Substitutions in a nanobody against a NIPSNAP domain-containing protein

The target was a NIPSNAP domain-containing protein.

Target sequence: MITCHLRYVIDPYKLAEFEEYARLWIPIVNRMGGTHHGYFLPSEGANNIAIALFSFPSLAAYEDYRTRMASDPECQAAFELDKHNRSIVSYERSFMRPVLG

Starting nanobody, numbered sequentially along the chain: QVQLQESGGGLVQPGGSLRLSCAASGFNFFAYSMSWVRQAPEKGLEWVSTIQDELGITYYKDSVKGRFTVSRDNAKNTLYLQMNSLKPEDAAQYYCARLNLGGGPYDLDGLDLRGQGTQVTVSS

Predicted structure:
Amino acid sequence: MITCHLRYVIDPYKLAEFEEYARLWIPIVNRMGGTHHGYFLPSEGANNIAIALFSFPSLAAYEDYRTRMASDPECQAAFELDKHNRSIVSYERSFMRPVLG
Amino acid sequence: QVQLQESGGGLVQPGGSLRLSCAASGFNFFAYSMSWVRQAPEKGLEWVSTIQDELGITYYKDSVKGRFTVSRDNAKNTLYLQMNSLKPEDAAQYYCARLNLGGGPYDLDGLDLRGQGTQVTVSS
Repeated sequence: MITCHLRYVIDPYKLAEFEEYARLWIPIVNRMGGTHHGYFLPSEGANNIAIALFSFPSLAAYEDYRTRMASDPECQAAFELDKHNRSIVSYERSFMRPVLG
Repeated sequence: QVQLQESGGGLVQPGGSLRLSCAASGFNFFAYSMSWVRQAPEKGLEWVSTIQDELGITYYKDSVKGRFTVSRDNAKNTLYLQMNSLKPEDAAQYYCARLNLGGGPYDLDGLDLRGQGTQVTVSS
């Protein structure tokens, strides 16, 4: 099991647009072989950092997911949504070993 | 058969322009962030620009902002670098590079594939 950690720097004036983007991805990841653990938006502290966590059985399964994105209409629509809204300033992806208990 | 092949280098006068191209084959180009890096003689490798994967967010080294433009055509599996207002300090071997699936957009340590390069020469 491998967990993908996405750290987003977002435009703090576009939190609603980012939330709209985030809500699209949870069901997409779940139907494409992953397990989405949720998005975490600003509450206390920095007003421009959001985190997403999701897991796949392996890095190879994640790579297969990335390949399938290219032809998935919901993935493409989600990317076009944020290309238009520009809520995301930058993002960084890390792969982590989960310890859950 | 995973390959990156750069082209478009050459000799140009200061203030001139060049457009570099990088043809990618053998992998899902869409899924990867792509970078331009350069190396002058007897110098280390230097990051120039990155265009991120799906969202296409672009990043530039401060010294090239406003002069260079990175772009990609996912339908043609091609990365581009438009270089305007070239300076002697821009002369280098330019490489197209693929970032691994992790890491950030500025990280030279995240490059997992690089082409053979194309030479840019700026002569006064």

Every structure and binding outcome here was predicted by computation, not measured.

Trial 1 made the substitutions L55G+L101F in the starting binder. L55, in the CDR2 loop, lay against target F79, I88 and Y91, while L101, in CDR3, touched target Y62, E63 and F95. The predicted outcome for binding was a large decline. The variant could not be placed reliably on the target. Removing leucine from a hydrophobic patch was a plausible cause, although the substitutions were not separated.

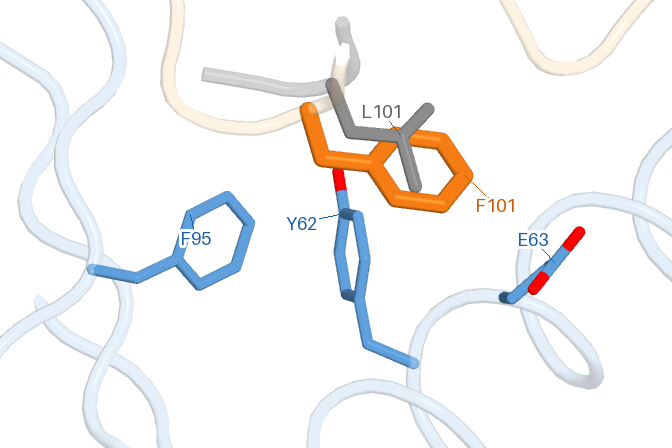
L101F beside target Y62, E63 and F95, with the old side chain gray, the new one orange and target residues blue. Only one of the repeated predictions is pictured each time, with dashes for its possible hydrogen bonds; the text follows the consensus of the predictions, so the two can differ.

Trial 2 tried A31L+L101W, again on the starting design. A31, in CDR1, touched target R66 and hydrogen-bonded to it through the backbone, and L101 met target Y62, E63 and F95. With this pair, predicted binding appeared unaffected, and the start remained the running best. Both larger residues kept the same partners, suggesting that there was room for bulk but little gain from it.

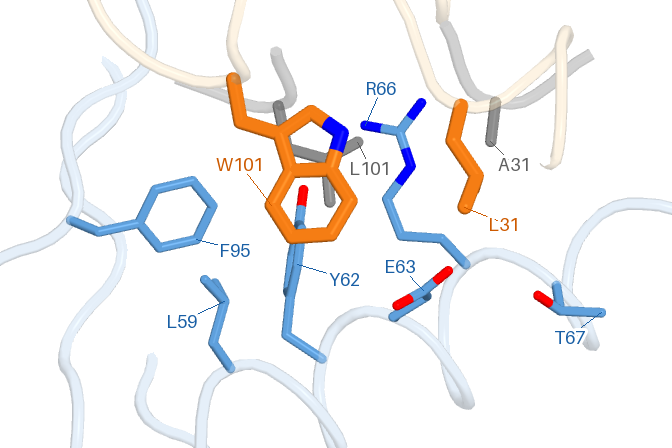
A31L+L101W near target Y62, E63, R66 and F95.

Trial 3 introduced D53Y+L55Y in CDR2. D53 formed salt bridges with target R66 and R93 and a hydrogen bond with Y91, while binder L55 occupied its hydrophobic patch. The pair was modelled as affinity-reducing and was dropped. Y53 still touched both target arginines, and Y55 reached target Q76 and F79, but neighboring binder residues lost polar bonds. A neutral ring probably could not replace a carboxylate between two positive charges.

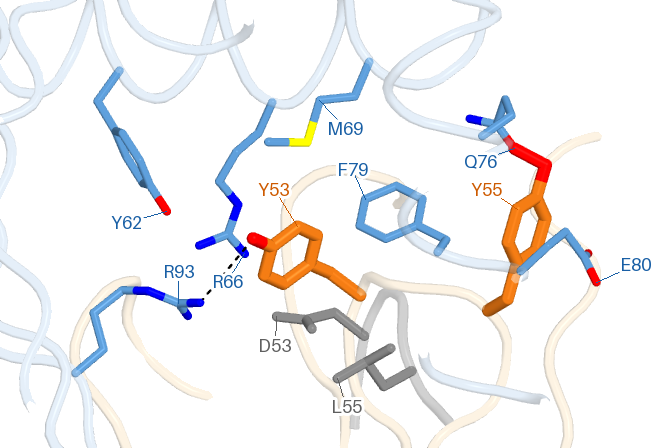
D53Y+L55Y among target R66, M69, Q76, F79 and R93.

Trial 4 placed G102Y+Y106R in CDR3. G102 only grazed target R93 and F95, and binder Y106 had no lasting contact. What the pair did was boost predicted binding, and it became the running best. Y102 rested against target L59, E63 and F95 and hydrogen-bonded to E63, although binder G103 lost its backbone bond to target R93. Since R106 found no steady partner, the likelier contributor was the tyrosine, whose ring can cover nonpolar surface while its hydroxyl bonds to an acid.

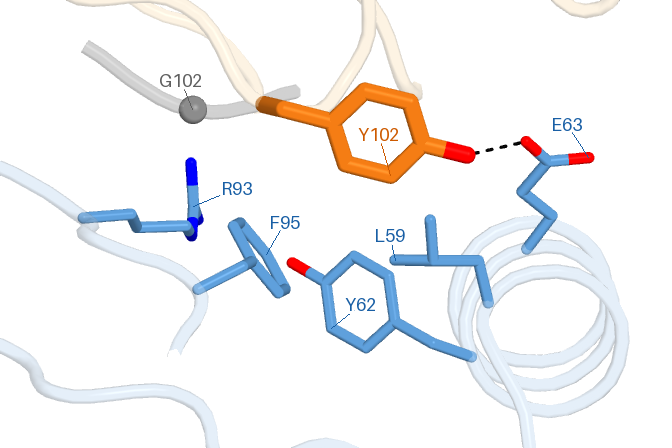
G102Y with target L59, Y62, E63, R93 and F95.

Trial 5 applied E54I+I57T to that design's CDR2. E54 bridged to target R66 and R93, touched F79 and made a backbone hydrogen bond to K83. Binder I57 lay along target I88, V89 and Y91. The computed outcome was a steep decline in binding. I54 traded the polar bonds for contact with target R66, M69 and F79, T57 hardly reached the target strand, and binder L55 left target F79. Lost hydrophobic coverage may have mattered more than lost charge.

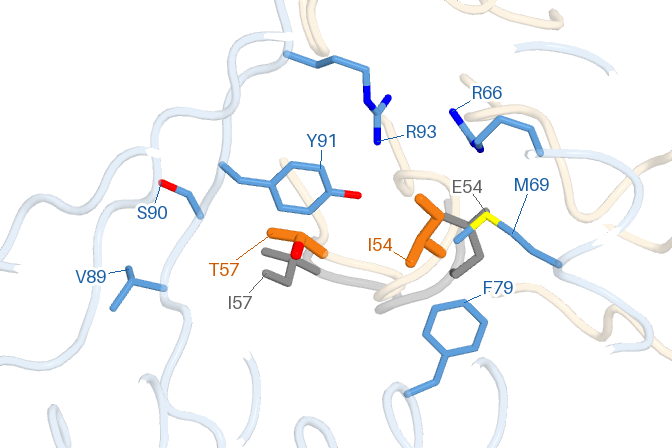
E54I+I57T near target R66, F79, V89 and Y91.

Trial 6 combined L55G+Y102G. In the running best, L55 touched target Y21, F79 and Y91, and Y102 covered target L59, E63 and F95. With both glycines present, predicted binding appeared greatly diminished. No dependable complex emerged, plausibly because two loops had each lost a large contacting side chain and gained flexibility.

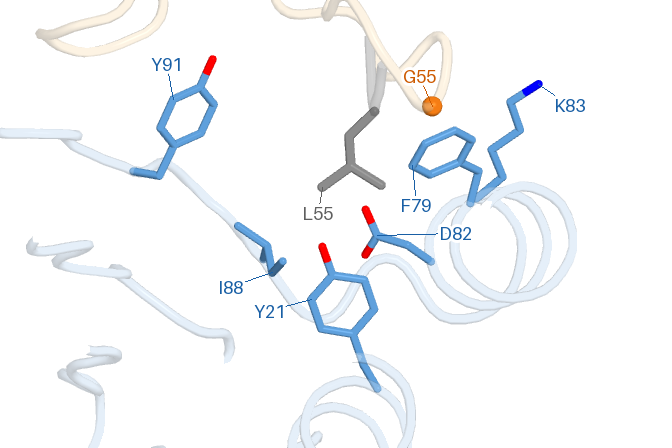
L55G beside target Y21, F79, I88 and Y91.

Trial 7 tested N28P+G56D. N28, in CDR1, brushed target R66, T67 and A70, while G56, in CDR2, had no steady partner. The variant was predicted to be affinity-enhancing and became the running best. P28 settled against target T67, and D56 formed a salt bridge with target K83. Either the added charge pair or a stiffer CDR1 could have helped.

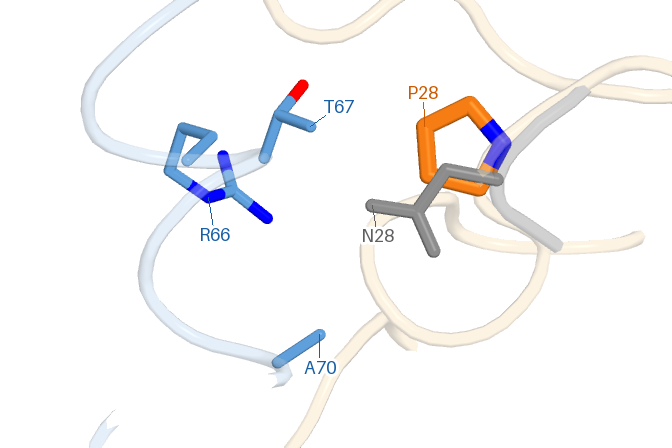
N28P with target R66, T67 and A70.

Trial 8 made D53F+L55V. D53 held target R66, R93 and Y91, and L55 sat among target Y21, F79 and Y91. The effect was to reduce predicted binding sharply. F53 touched target R66, M69 and F79 without salt bridges, the shorter V55 no longer reached target Y91, and binder Q52 and E54 lost polar bonds. As in trial 3, a ring at position 53 seemed to disturb the polar network, though position 55 changed both times.

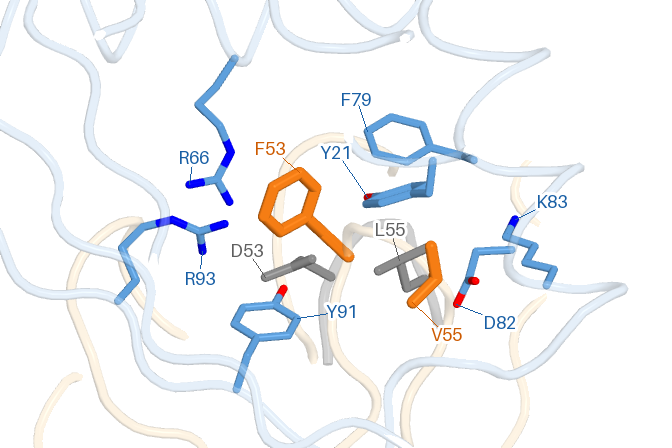
D53F+L55V among target Y21, R66, F79, Y91 and R93.

Trial 9 brought in D53K+L55K+Y59L+Y102T. D53 paired with the target's arginines, L55 and Y102 covered their aromatic patches, and binder Y59, in CDR2, touched target S90. The predicted outcome was a large decline in binding, with no trustworthy placement. Lysine at 53 would be expected to repel the arginines, and lysine at 55 to suit a nonpolar site poorly, but the blame could not be divided.

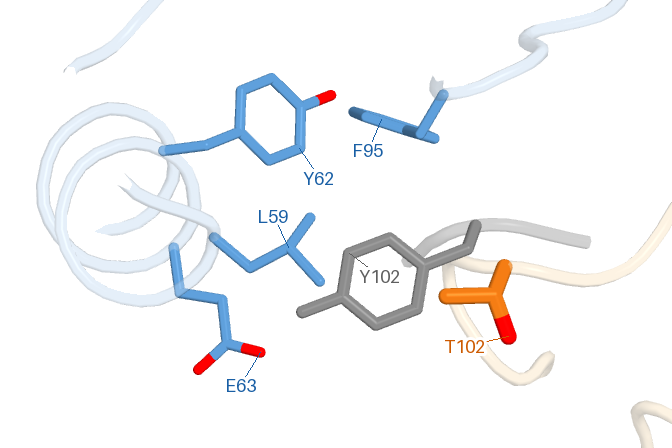
Y102T, laid onto the earlier design's pose, near target L59, Y62, E63 and F95.

Trial 10 tried A31I+E54L. A31 made its backbone bond to target R66, and E54 engaged target R66, R93, F79 and K83. In their presence, the new residues appeared to leave modelled binding unaffected, and they were not kept. I31 preserved the backbone bond, and L54 lay against target M69 and F79. The salt bridges of E54 thus seemed replaceable, perhaps by hydrophobic contact. That cast suspicion in trial 5 on I57T, or on the different branching of isoleucine at 54.

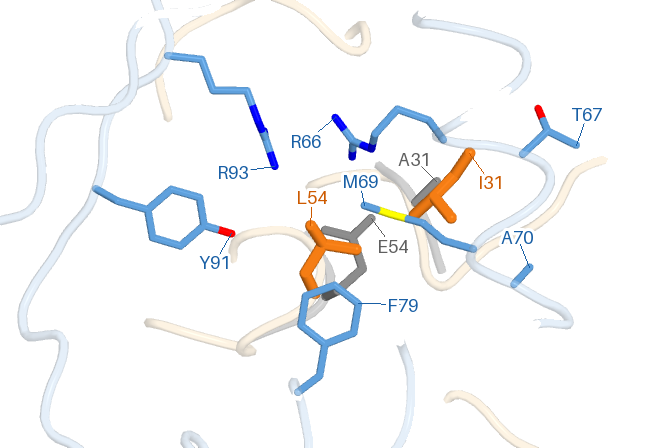
A31I+E54L near target R66, M69, F79 and R93.

Trial 11 paired A31P+L55G, replacing the alanine bonded to target R66 and the leucine against target Y21, F79 and Y91. The variant was computed to be strongly affinity-reducing and had no reliable bound arrangement. Proline may have distorted CDR1, but every variant carrying L55G had fared this way, which pointed toward the missing leucine.

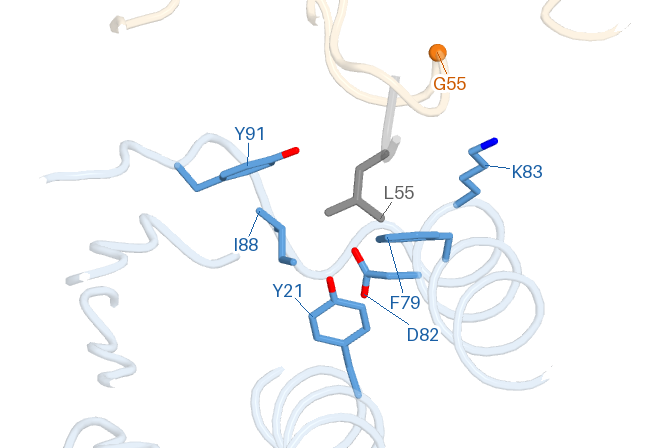
L55G, laid onto the earlier design's pose, beside target Y21, F79 and Y91.

Trial 12 introduced Y59F+Y102G. Binder Y59 touched target S90, and Y102 now contacted target L59, Y62, E63 and F95. What this did was reduce predicted binding. F59 retained the contact with target S90, whereas G102 only skimmed the surface. Binder G103 regained its backbone bond to target R93, apparently too little to make up for the missing ring.

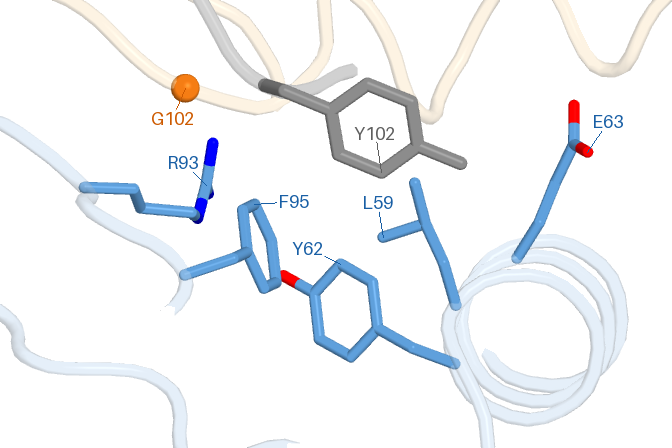
Y102G with target L59, Y62, E63, R93 and F95.

Trial 13 tested Y102G+D109G in CDR3. Y102 held the same patch, including its hydrogen bond to target E63, and D109 had no persistent contact. The expected outcome for binding was a decline. Neither glycine engaged the target firmly, although binder Y32 and L101 picked up contacts. Similar losses with different companion substitutions suggested that Y102G was the common cause.

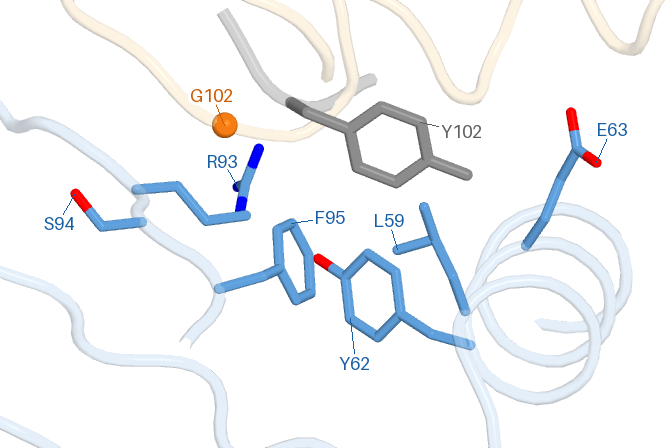
Y102G near target L59, Y62, E63, S94 and F95.

Trial 14 made D53E+E54M+L101R+Y102Q. The two acids paired with target R66 and R93, L101 touched target E63 and R66, and Y102 covered the patch around target F95. With these substitutions, predicted binding appeared much diminished. E53 kept both salt bridges and M54 met target M69 and F79, but Q102 had no steady contact. R101 bridged to target E63 while sitting near the positive R66. That repulsion and the lost tyrosine were plausible costs.

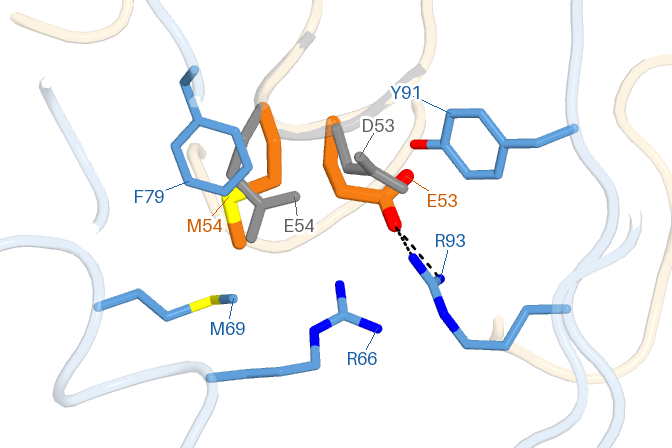
D53E+E54M among target R66, M69, F79, Y91 and R93.

Trial 15 combined F30H+D56R+Y102A+P105F. F30, in CDR1, touched target M69 and A70, D56 paired with target K83, Y102 filled its usual site, and P105, in CDR3, had no stable partner. The set was modelled as strongly affinity-reducing. H30 kept only target A70, R56 and A102 scarcely made contact, and F105 gained none. Losing a salt bridge and aromatic contact together probably compounded the damage.

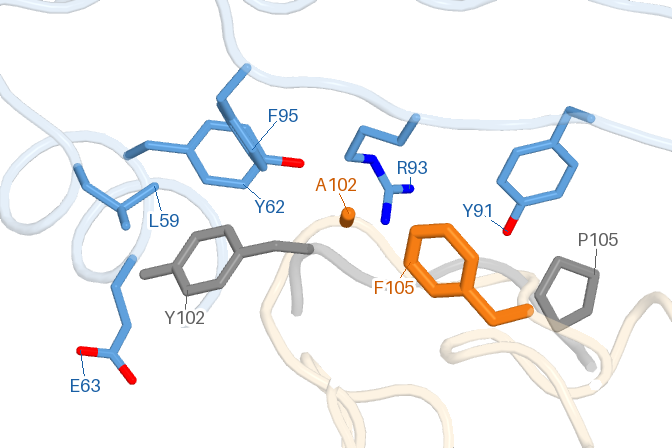
Y102A+P105F near target L59, Y62, E63, R93 and F95.

Trial 16 tried P28H+Q52V. P28 touched target T67, while Q52, in CDR2, lay against target Y91 and hydrogen-bonded to its backbone. The effect was to cut predicted binding severely. Both new residues still touched the same partners, but valine's side chain could not form the hydrogen bond. That bond may have aligned CDR2 with the target strand, although losing proline's rigidity could also have contributed.

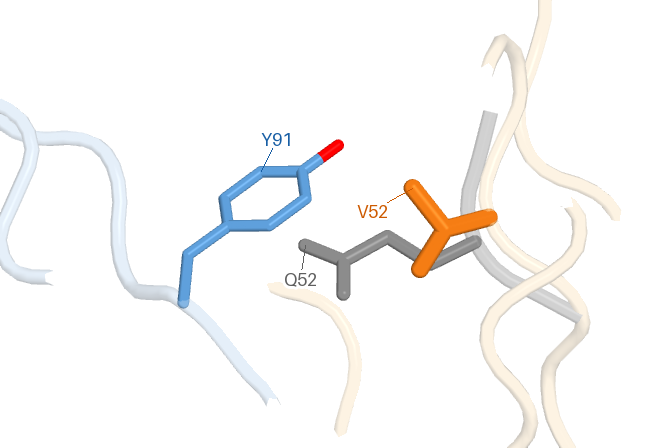
Q52V beside target Y91.

Trial 17 introduced A31S+L99I+N100G+L101W. A31 bonded through its backbone to target R66, L101 touched target E63 and R66, and the CDR3 residues L99 and N100 had no steady contacts. The predicted outcome for binding was an improvement, making this the running best. S31 and W101 kept the same partners, and I99 and G100 found none, so the contacts did not explain the gain. Since L101W had been part of a neutral pair earlier, a change in loop shape was one possibility.

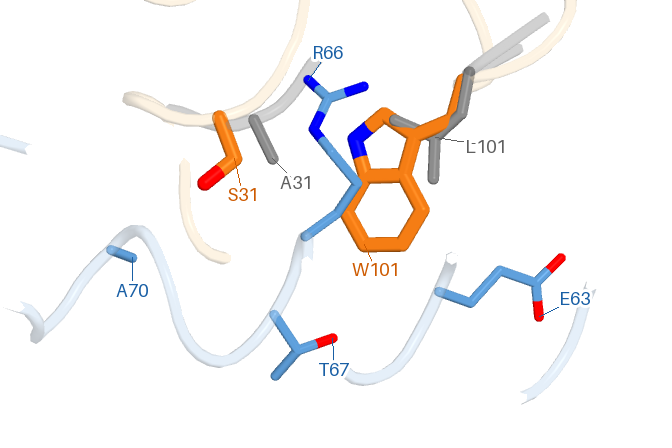
A31S+L101W with target E63, R66, T67 and A70.

The design from trial 17 was the best overall. It carried N28P+A31S+G56D+L99I+N100G+L101W+G102Y+Y106R, had a confidently modelled interface and was predicted to bind far better than the start.

Final sequence: QVQLQESGGGLVQPGGSLRLSCAASGFPFFSYSMSWVRQAPEKGLEWVSTIQDELDITYYKDSVKGRFTVSRDNAKNTLYLQMNSLKPEDAAQYYCARIGWYGGPRDLDGLDLRGQGTQVTVSS

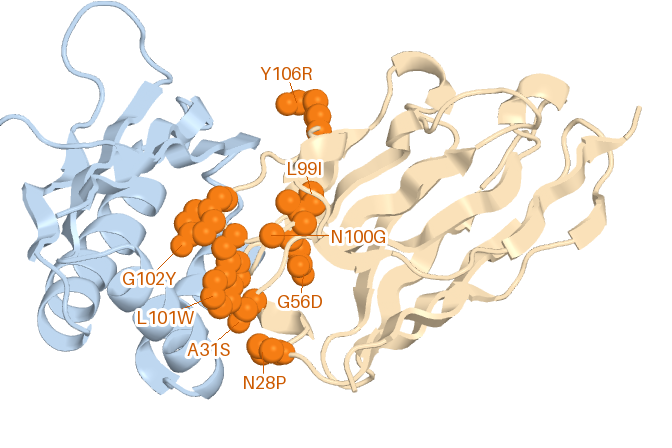
The whole final complex, with the target pale blue, the binder pale orange and side chains that differ from the start as orange spheres.

The predictions favored a binder whose CDR2 combined acidic and hydrophobic side chains. That meant aspartate at 53 for target R66 and R93, aspartate at 56 for target K83, and glutamine at 52 to hydrogen-bond with the backbone of target Y91. Beside them, leucine at 55 suited target Y21, F79 and Y91, and isoleucine at 57 suited target I88 and Y91. In CDR3, the clearest preference was tyrosine at 102, covering target L59, Y62 and F95 and bonding to E63. Aromatic residues at binder positions 30 and 59 supplied further contacts, while positions 31, 54 and 101 accepted some alternatives.

The predictions disfavored glycine at binder position 55, smaller residues at 102, a ring at 53, valine at 52, and positive charges facing the target's arginines or K83. Because every trial changed several residues together, these preferences remained inferences, firmest where the same pattern recurred with different companion substitutions.